# Mutating a minibinder against a MarR family regulator

The target is a MarR family transcriptional regulator from Dyadobacter.

Target sequence: MKKDSILTVFFSAIEKDQRLGISHIGLCVTLICLWEKQGFKGPVDAFGKEIMRLSRIASTATYQKLLRQLVQYGYIRYLPSYYKGKASKIFLYLKPSEERGD

Starting binder: MDKKKLLRQFLSAGRGFAERFDESVKAKDTEESLRVLRKWMQFTQVSINLMEGLIDPDDEESKKAIEEYVEKAKKGNEKRKKLLEEIENA

Structure prediction before any mutation:
Amino acid sequence: MKKDSILTVFFSAIEKDQRLGISHIGLCVTLICLWEKQGFKGPVDAFGKEIMRLSRIASTATYQKLLRQLVQYGYIRYLPSYYKGKASKIFLYLKPSEERGD
Amino acid sequence: MDKKKLLRQFLSAGRGFAERFDESVKAKDTEESLRVLRKWMQFTQVSINLMEGLIDPDDEESKKAIEEYVEKAKKGNEKRKKLLEEIENA
């Protein structure tokens, strides 16, 4: 009956994670907002430049590093596109993955 | 993106941080209190940056709501920064 905000669920999941800094959190919030725009259906399907602009990440190198770290930490799964004109697919996990050896 | 819904989500998440901070203080868990304050400040700064980017000067109602949120969020982070420093220097 009670509606929990998706951001509230996400922030509860990351609250204890010391590995995440402000840039990681900003990127995750951006991905959640884009996912909400899609009705929470399927992966986030957006161009990297759009994601960078919304999350205030200026460097492609920084963006790719943050994505890799979020994959490593279990918050997302990333399916890259082989073509630059085609959006990448990013799957979000609302909780840290158990498969990370916890 | 529905700006009003996003604002409500940020406010709800902020209440969650406040609850966790209060719990850590009651438990006298200083390390948890510092951790929660740092995460709360990070969240708040992210919310400020995103909401400022959503200001539409042609939509006065939403512009006013965003500006009110941003002003309060900045003041809240100023208070949290002072509190964090007090705890660290205690």

All structures and binding effects here were predicted, not measured, and may be mistaken.

## 1. V46→I

This mutation enlarged a valine in the binder's second helix, whose contacts were unknown because the starting design could not be placed reliably. Carrying V46→I, the binder was probably weaker than the starting design, which was kept. Its placement remained uncertain, leaving no structural explanation.

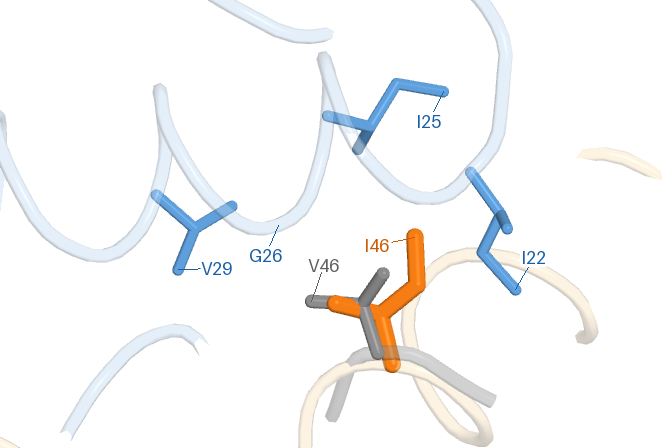
V46→I near target I22, I25 and V29, with the old side chain gray, the new one orange and target residues blue. In every panel, a dashed line is a polar contact in that particular model; the text goes by what most predictions agree on, which may be fewer bonds.

## 2. Q42→N

Binder Q42, one turn away and also without known partners, was shortened. Benchmarked against the starting design, this variant ranked lower for predicted binding and was dropped. Again, no trustworthy complex emerged.

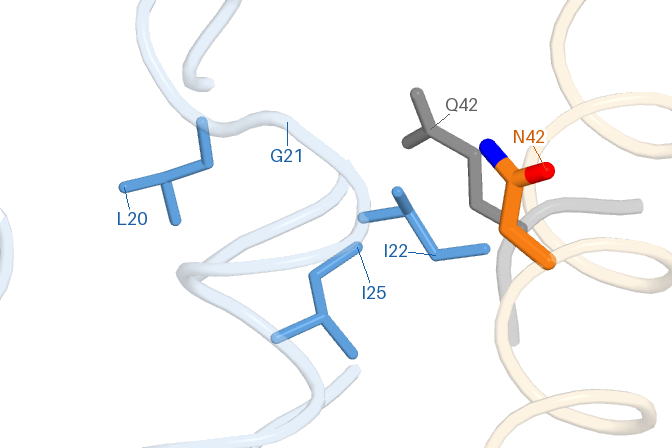
Q42→N near target L20, G21 and I22.

## 3. L6→K, G16→Y, L50→F

Two mutations fell in helix 1 and one in helix 2, all at positions with no established contacts. With them, the modelled complex seemed more tightly bound, and this became the best design so far.

A definite pose appeared. Binder K6 formed a salt bridge with target E36 and, like F50, touched target C33. Binder Y16 lay against target T8 and S12 and hydrogen-bonded to E15. Any of these could have helped anchor the binder.

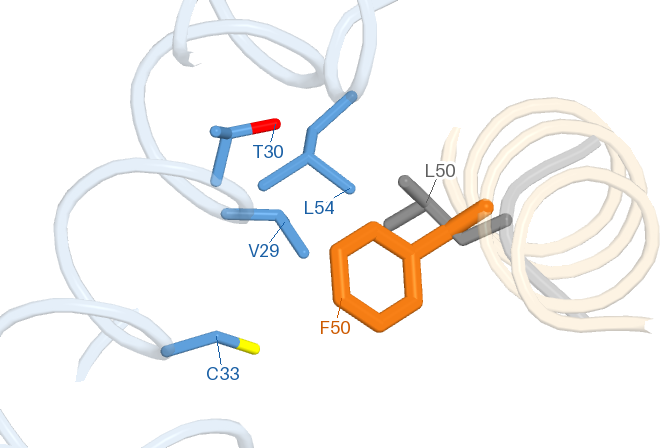
L50→F near target V29, C33 and L54.

## 4. S12→G, F50→L

Binder S12 only grazed target S5 and T8, while F50 rested on C33. Carrying both mutations, the binder was probably far weaker than the best design so far, which stayed. The pose became uncertain. Glycine may have destabilized helix 1, or leucine may have covered C33 less well.

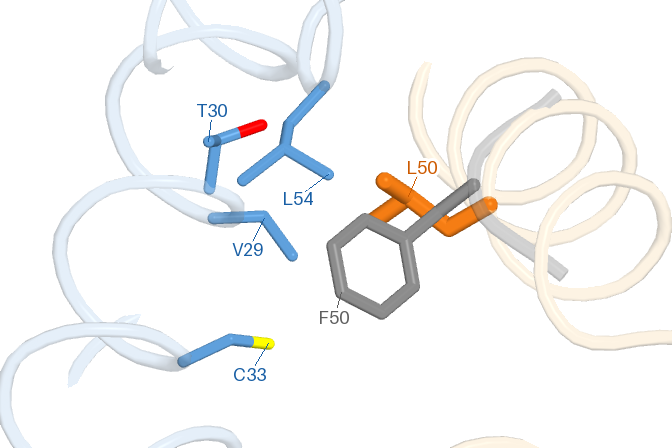
F50→L near target V29, C33 and L54.

## 5. Q9→I

Binder Q9 touched target S5 and hydrogen-bonded to E36. Benchmarked against variant 3, the Q9→I variant ranked lower for predicted binding and was set aside. It had no dependable pose. Isoleucine cannot make that hydrogen bond, and in this background perhaps nothing compensated.

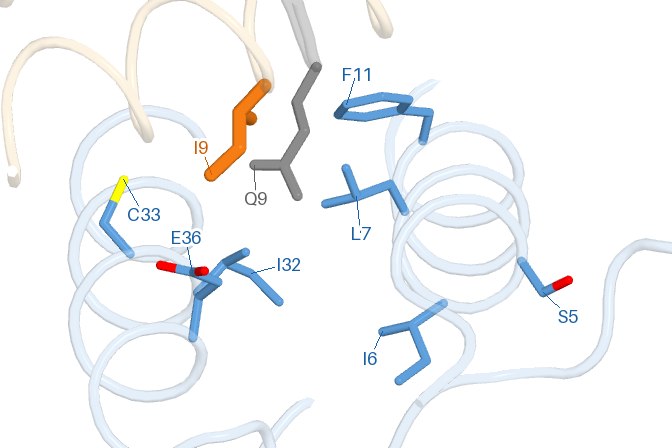
Q9→I near target S5, L7 and E36.

## 6. Q9→I, F50→L

Two earlier mutations were combined, replacing the binder's contacts with target S5 and E36 (from Q9) and C33 (from F50). With both, the modelled complex seemed more tightly bound, making this the best design so far.

The pose shifted. Binder I9 met the hydrophobic target residues L7, F11 and V29, and L50 settled against G26, V29 and S55. The salt bridge to target E36 passed from binder K5 and K6 to R8, and K6 hydrogen-bonded to the target's L54 backbone. Since Q9→I alone had scored worse, the smaller residue at 50 may have allowed a pose that suited isoleucine.

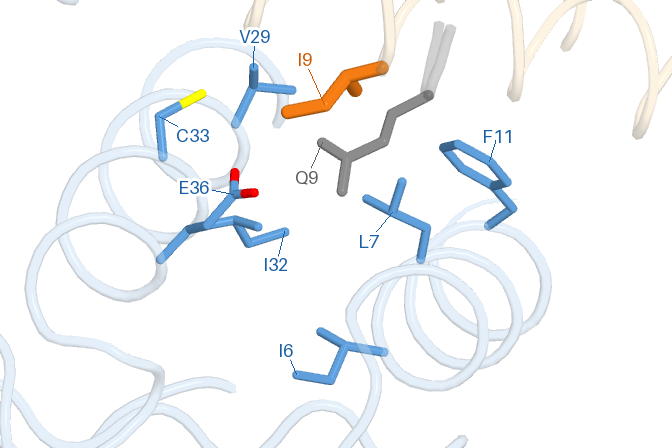
Q9→I near target L7, F11 and V29.

## 7. R8→Y, Y16→K, E52→D

Binder R8 paired with target E36 but sat near the like-charged K3. Y16 contacted target F11, S12 and E15, and E52 brushed R56. Carrying these mutations, the binder was probably far weaker than variant 6, which was retained. It could no longer be placed reliably, perhaps because a salt bridge and an aromatic contact were removed together.

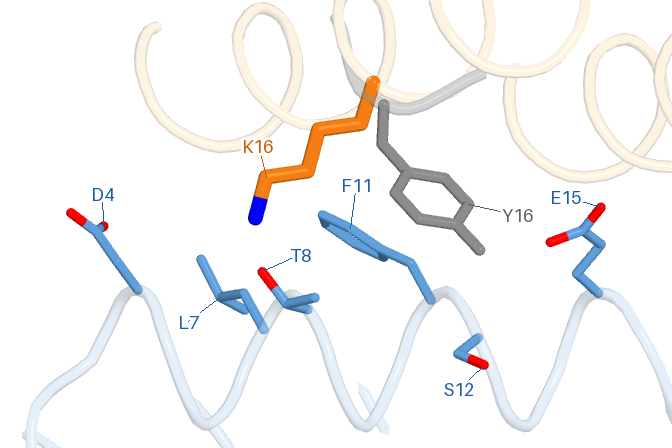
Y16→K laid onto the earlier pose, near target F11, S12 and E15.

## 8. I9→L, R35→Q, L50→K

Binder I9 and L50 flanked target V29, and R35 held E15 through a salt bridge and a backbone hydrogen bond. This variant ranked far below the best design so far for predicted binding and was discarded. No clear pose remained. Placing a charge beside V29 was plausibly costly, though either other mutation could have contributed.

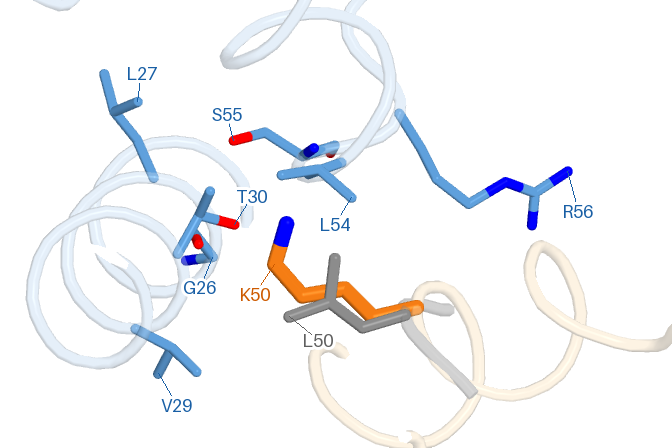
L50→K laid onto the earlier pose, near target G26, V29 and S55.

## 9. Y16→F, K39→Y, F43→E

Binder Y16 hydrogen-bonded to target E15, K39 bonded to the backbone of I14 and D17, and F43 covered F11, I14, I25 and V29. With these mutations, the modelled complex seemed far more loosely bound, so variant 6 stayed. The pose was unresolved. Likely costs included the missing hydroxyl and amine, and an acid facing a hydrophobic patch.

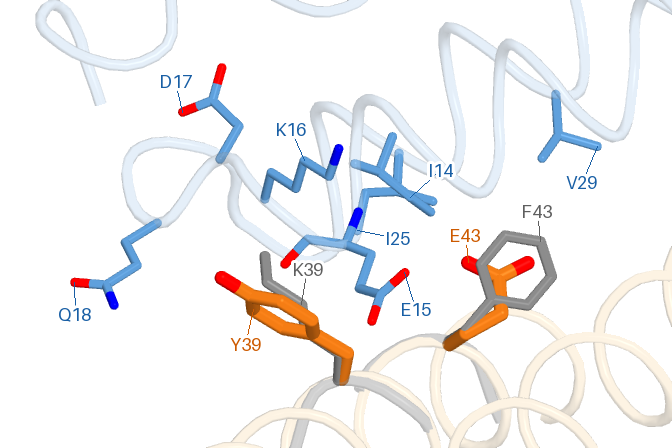
F43→E and K39→Y laid onto the earlier pose, near target I14, D17, I25 and V29.

## 10. K5→Q, I9→V, Y16→K

Binder K5 touched target E36, I9 met L7, F11 and V29, and Y16 spanned F11, S12 and E15. Carrying this trio, the binder was probably far weaker than the best design so far, and none was kept. Its position became doubtful, possibly because helix 1 lost hydrophobic surface facing target F11.

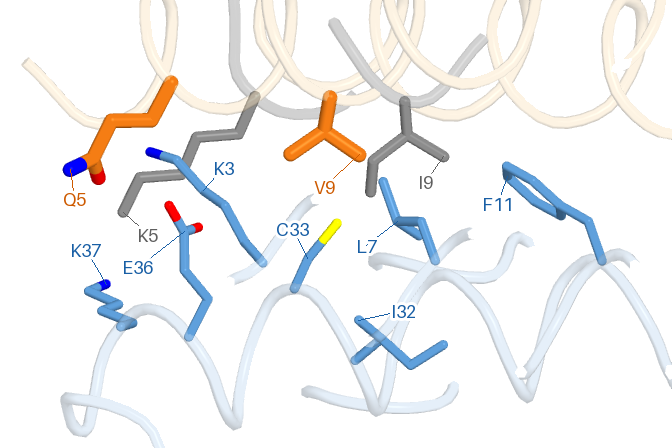
I9→V and K5→Q near target L7, F11 and E36.

## 11. A13→N, K39→R, V46→T

Binder A13 sat against target F11, K39 bonded to the backbone of I14 and D17, and V46 touched I22 and I25. Benchmarked against variant 6, this variant ranked far lower for predicted binding and was dropped. No convincing pose was found. Two nonpolar contacts had turned polar, and arginine may not have fitted where lysine did.

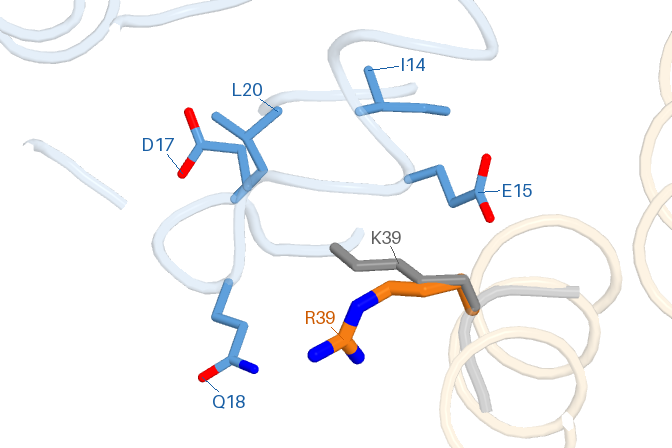
K39→R laid onto the earlier pose, near target I14, D17 and L20.

## 12. F43→M

Binder F43 lay across target F11, I14, I25 and V29. With F43→M, the modelled complex seemed more tightly bound, and this became the best design so far. M43 touched only target F11 and I25, while binder F17 gained contact with I14. Flexible methionine may have let the surfaces settle together better than a rigid ring did.

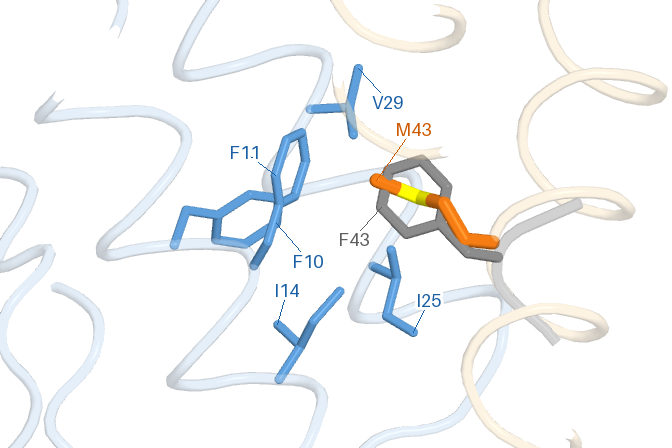
F43→M near target F11, I14, I25 and V29.

## 13. K5→R, A13→S, A65→K

Binder K5 touched target E36 and K37, A13 met F11, and A65, in helix 3, had no lasting target contact. Carrying these mutations, the binder was probably stronger than variant 12, and all three were carried forward.

Binder R5 added a salt bridge to target E36, S13 stayed against F11, K65 still had no steady partner, and Q42 gained contact with G21. The salt bridge was a plausible cause, but was not tested alone.

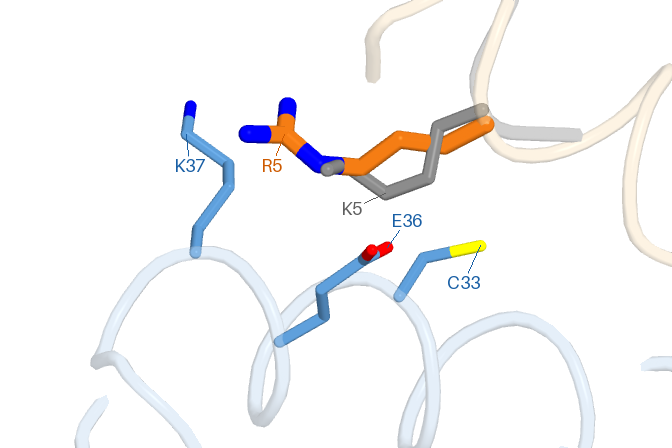
K5→R near target E36 and K37.

## 14. V46→I

Binder V46 now rested on target I22 and I25. Benchmarked against the best design so far, the V46→I variant ranked far lower for predicted binding and was discarded.

I46 kept both partners, and binder K6 reached target C33. However, binder R35 lost its salt bridge to target E15, V36 left E15, and Q42 lost its hydrogen bond to the L20 backbone. The extra methyl group may have nudged helix 2 out of place.

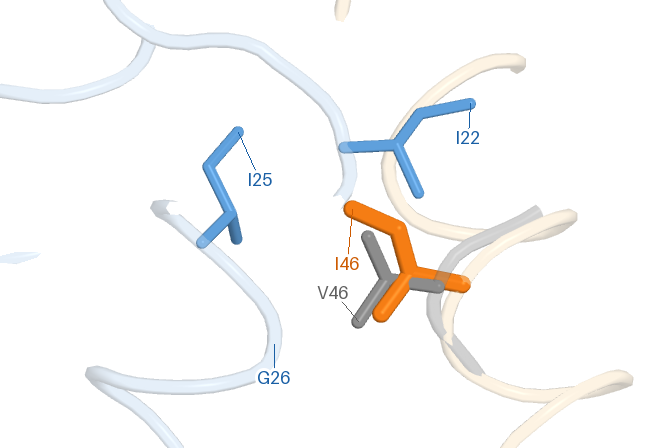
V46→I near target I22, I25 and G26.

## 15. Y16→D, K39→F

Binder Y16 contacted target F11, S12 and E15, and K39 hydrogen-bonded to the backbone of I14, D17 and L20. With both mutations, the modelled complex seemed far more loosely bound, so variant 13 stayed.

The binder adopted a different pose, with D16 making no steady contact and F39 against target L7, I32, C33, E36 and F40. That hydrophobic contact apparently could not replace the original anchors.

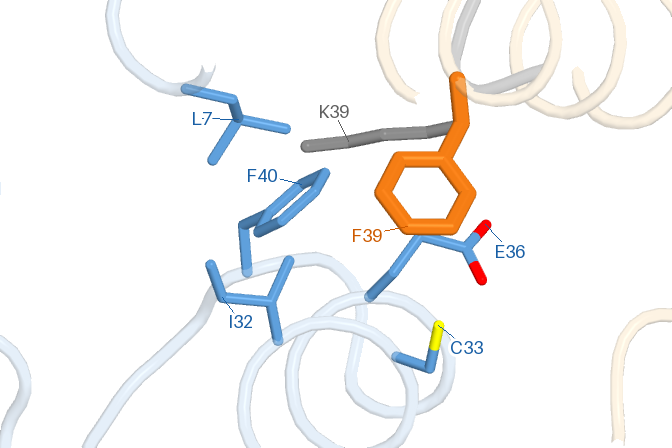
K39→F with the old binder laid onto the new pose, near target L7, I32, C33 and F40.

## 16. M1→W, Y16→A

Binder M1 had no persistent target contact, whereas Y16 met target F11, S12 and E15. Carrying these mutations, the binder was probably far weaker than the best design so far, and neither was kept. Neither new residue engaged the target, and binder Q42 left target G21. Losing the tyrosine was the likelier cause.

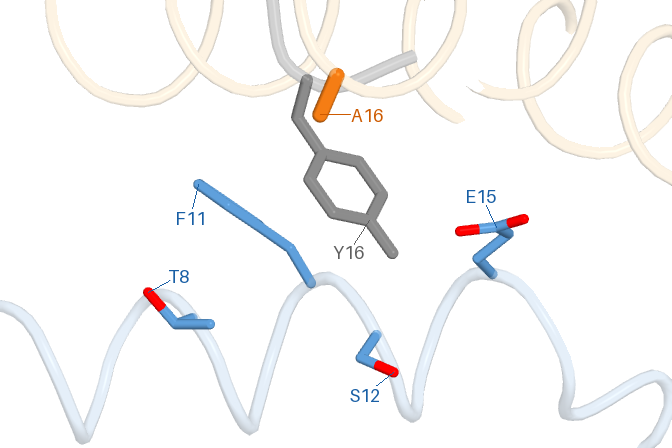
Y16→A near target F11, S12 and E15.

## 17. F17→L, K39→W

Binder F17 leaned on target I14 and E15, beside K39 and its backbone hydrogen bonds. Benchmarked against variant 13, this variant ranked far lower for predicted binding and was dropped. It could not be placed with confidence. Bulky tryptophan probably could not reproduce lysine's bonds, and leucine offered less surface.

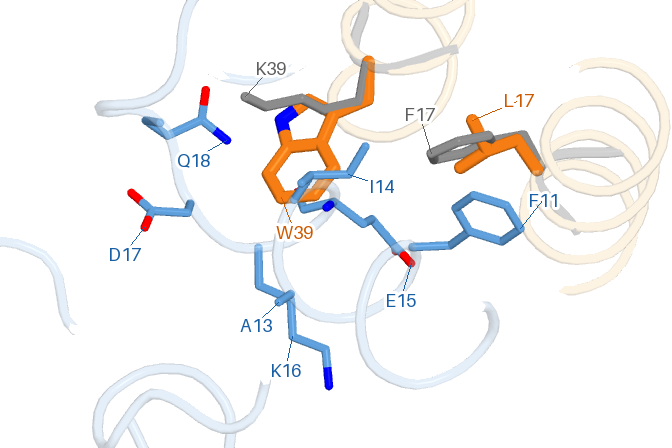
K39→W and F17→L laid onto the earlier pose, near target I14, E15 and D17.

## What this target wants from a binder

Variant 13 was the best overall, with a confidently modelled interface and far better predicted binding than the starting design. It carried K5→R, L6→K, Q9→I, A13→S, G16→Y, F43→M and A65→K.

Final binder: MDKKRKLRIFLSSGRYFAERFDESVKAKDTEESLRVLRKWMQMTQVSINLMEGLIDPDDEESKKKIEEYVEKAKKGNEKRKKLLEEIENA

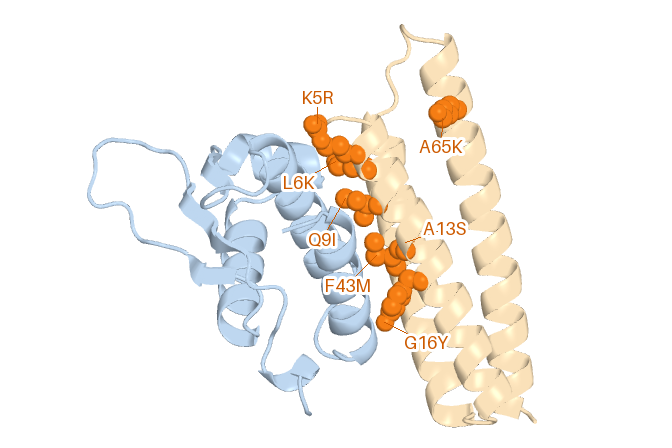
The final complex, with the target pale blue, the binder pale orange and side chains that differ from the start as orange spheres.

The predictions favored hydrophobic side chains of well-matched size at the center: binder I9 against target L7, F11 and V29, flexible M43 against I25, compact V46 against I22 and I25, and L50 against G26 and V29. Isoleucine at 9 helped only alongside leucine at 50.

Around this core, they favored positive charges facing the target's acids, with binder R5 at E36 and R20 and R35 at E15. Binder Y16 offered a ring to target F11 and a hydroxyl to E15, while K39 bonded to the backbone of I14, D17 and L20.

They disfavored extra bulk at binder position 46. Variants that replaced Y16 or K39, or put a charge at 43 or 50, all had far weaker predicted binding, although each also carried other mutations.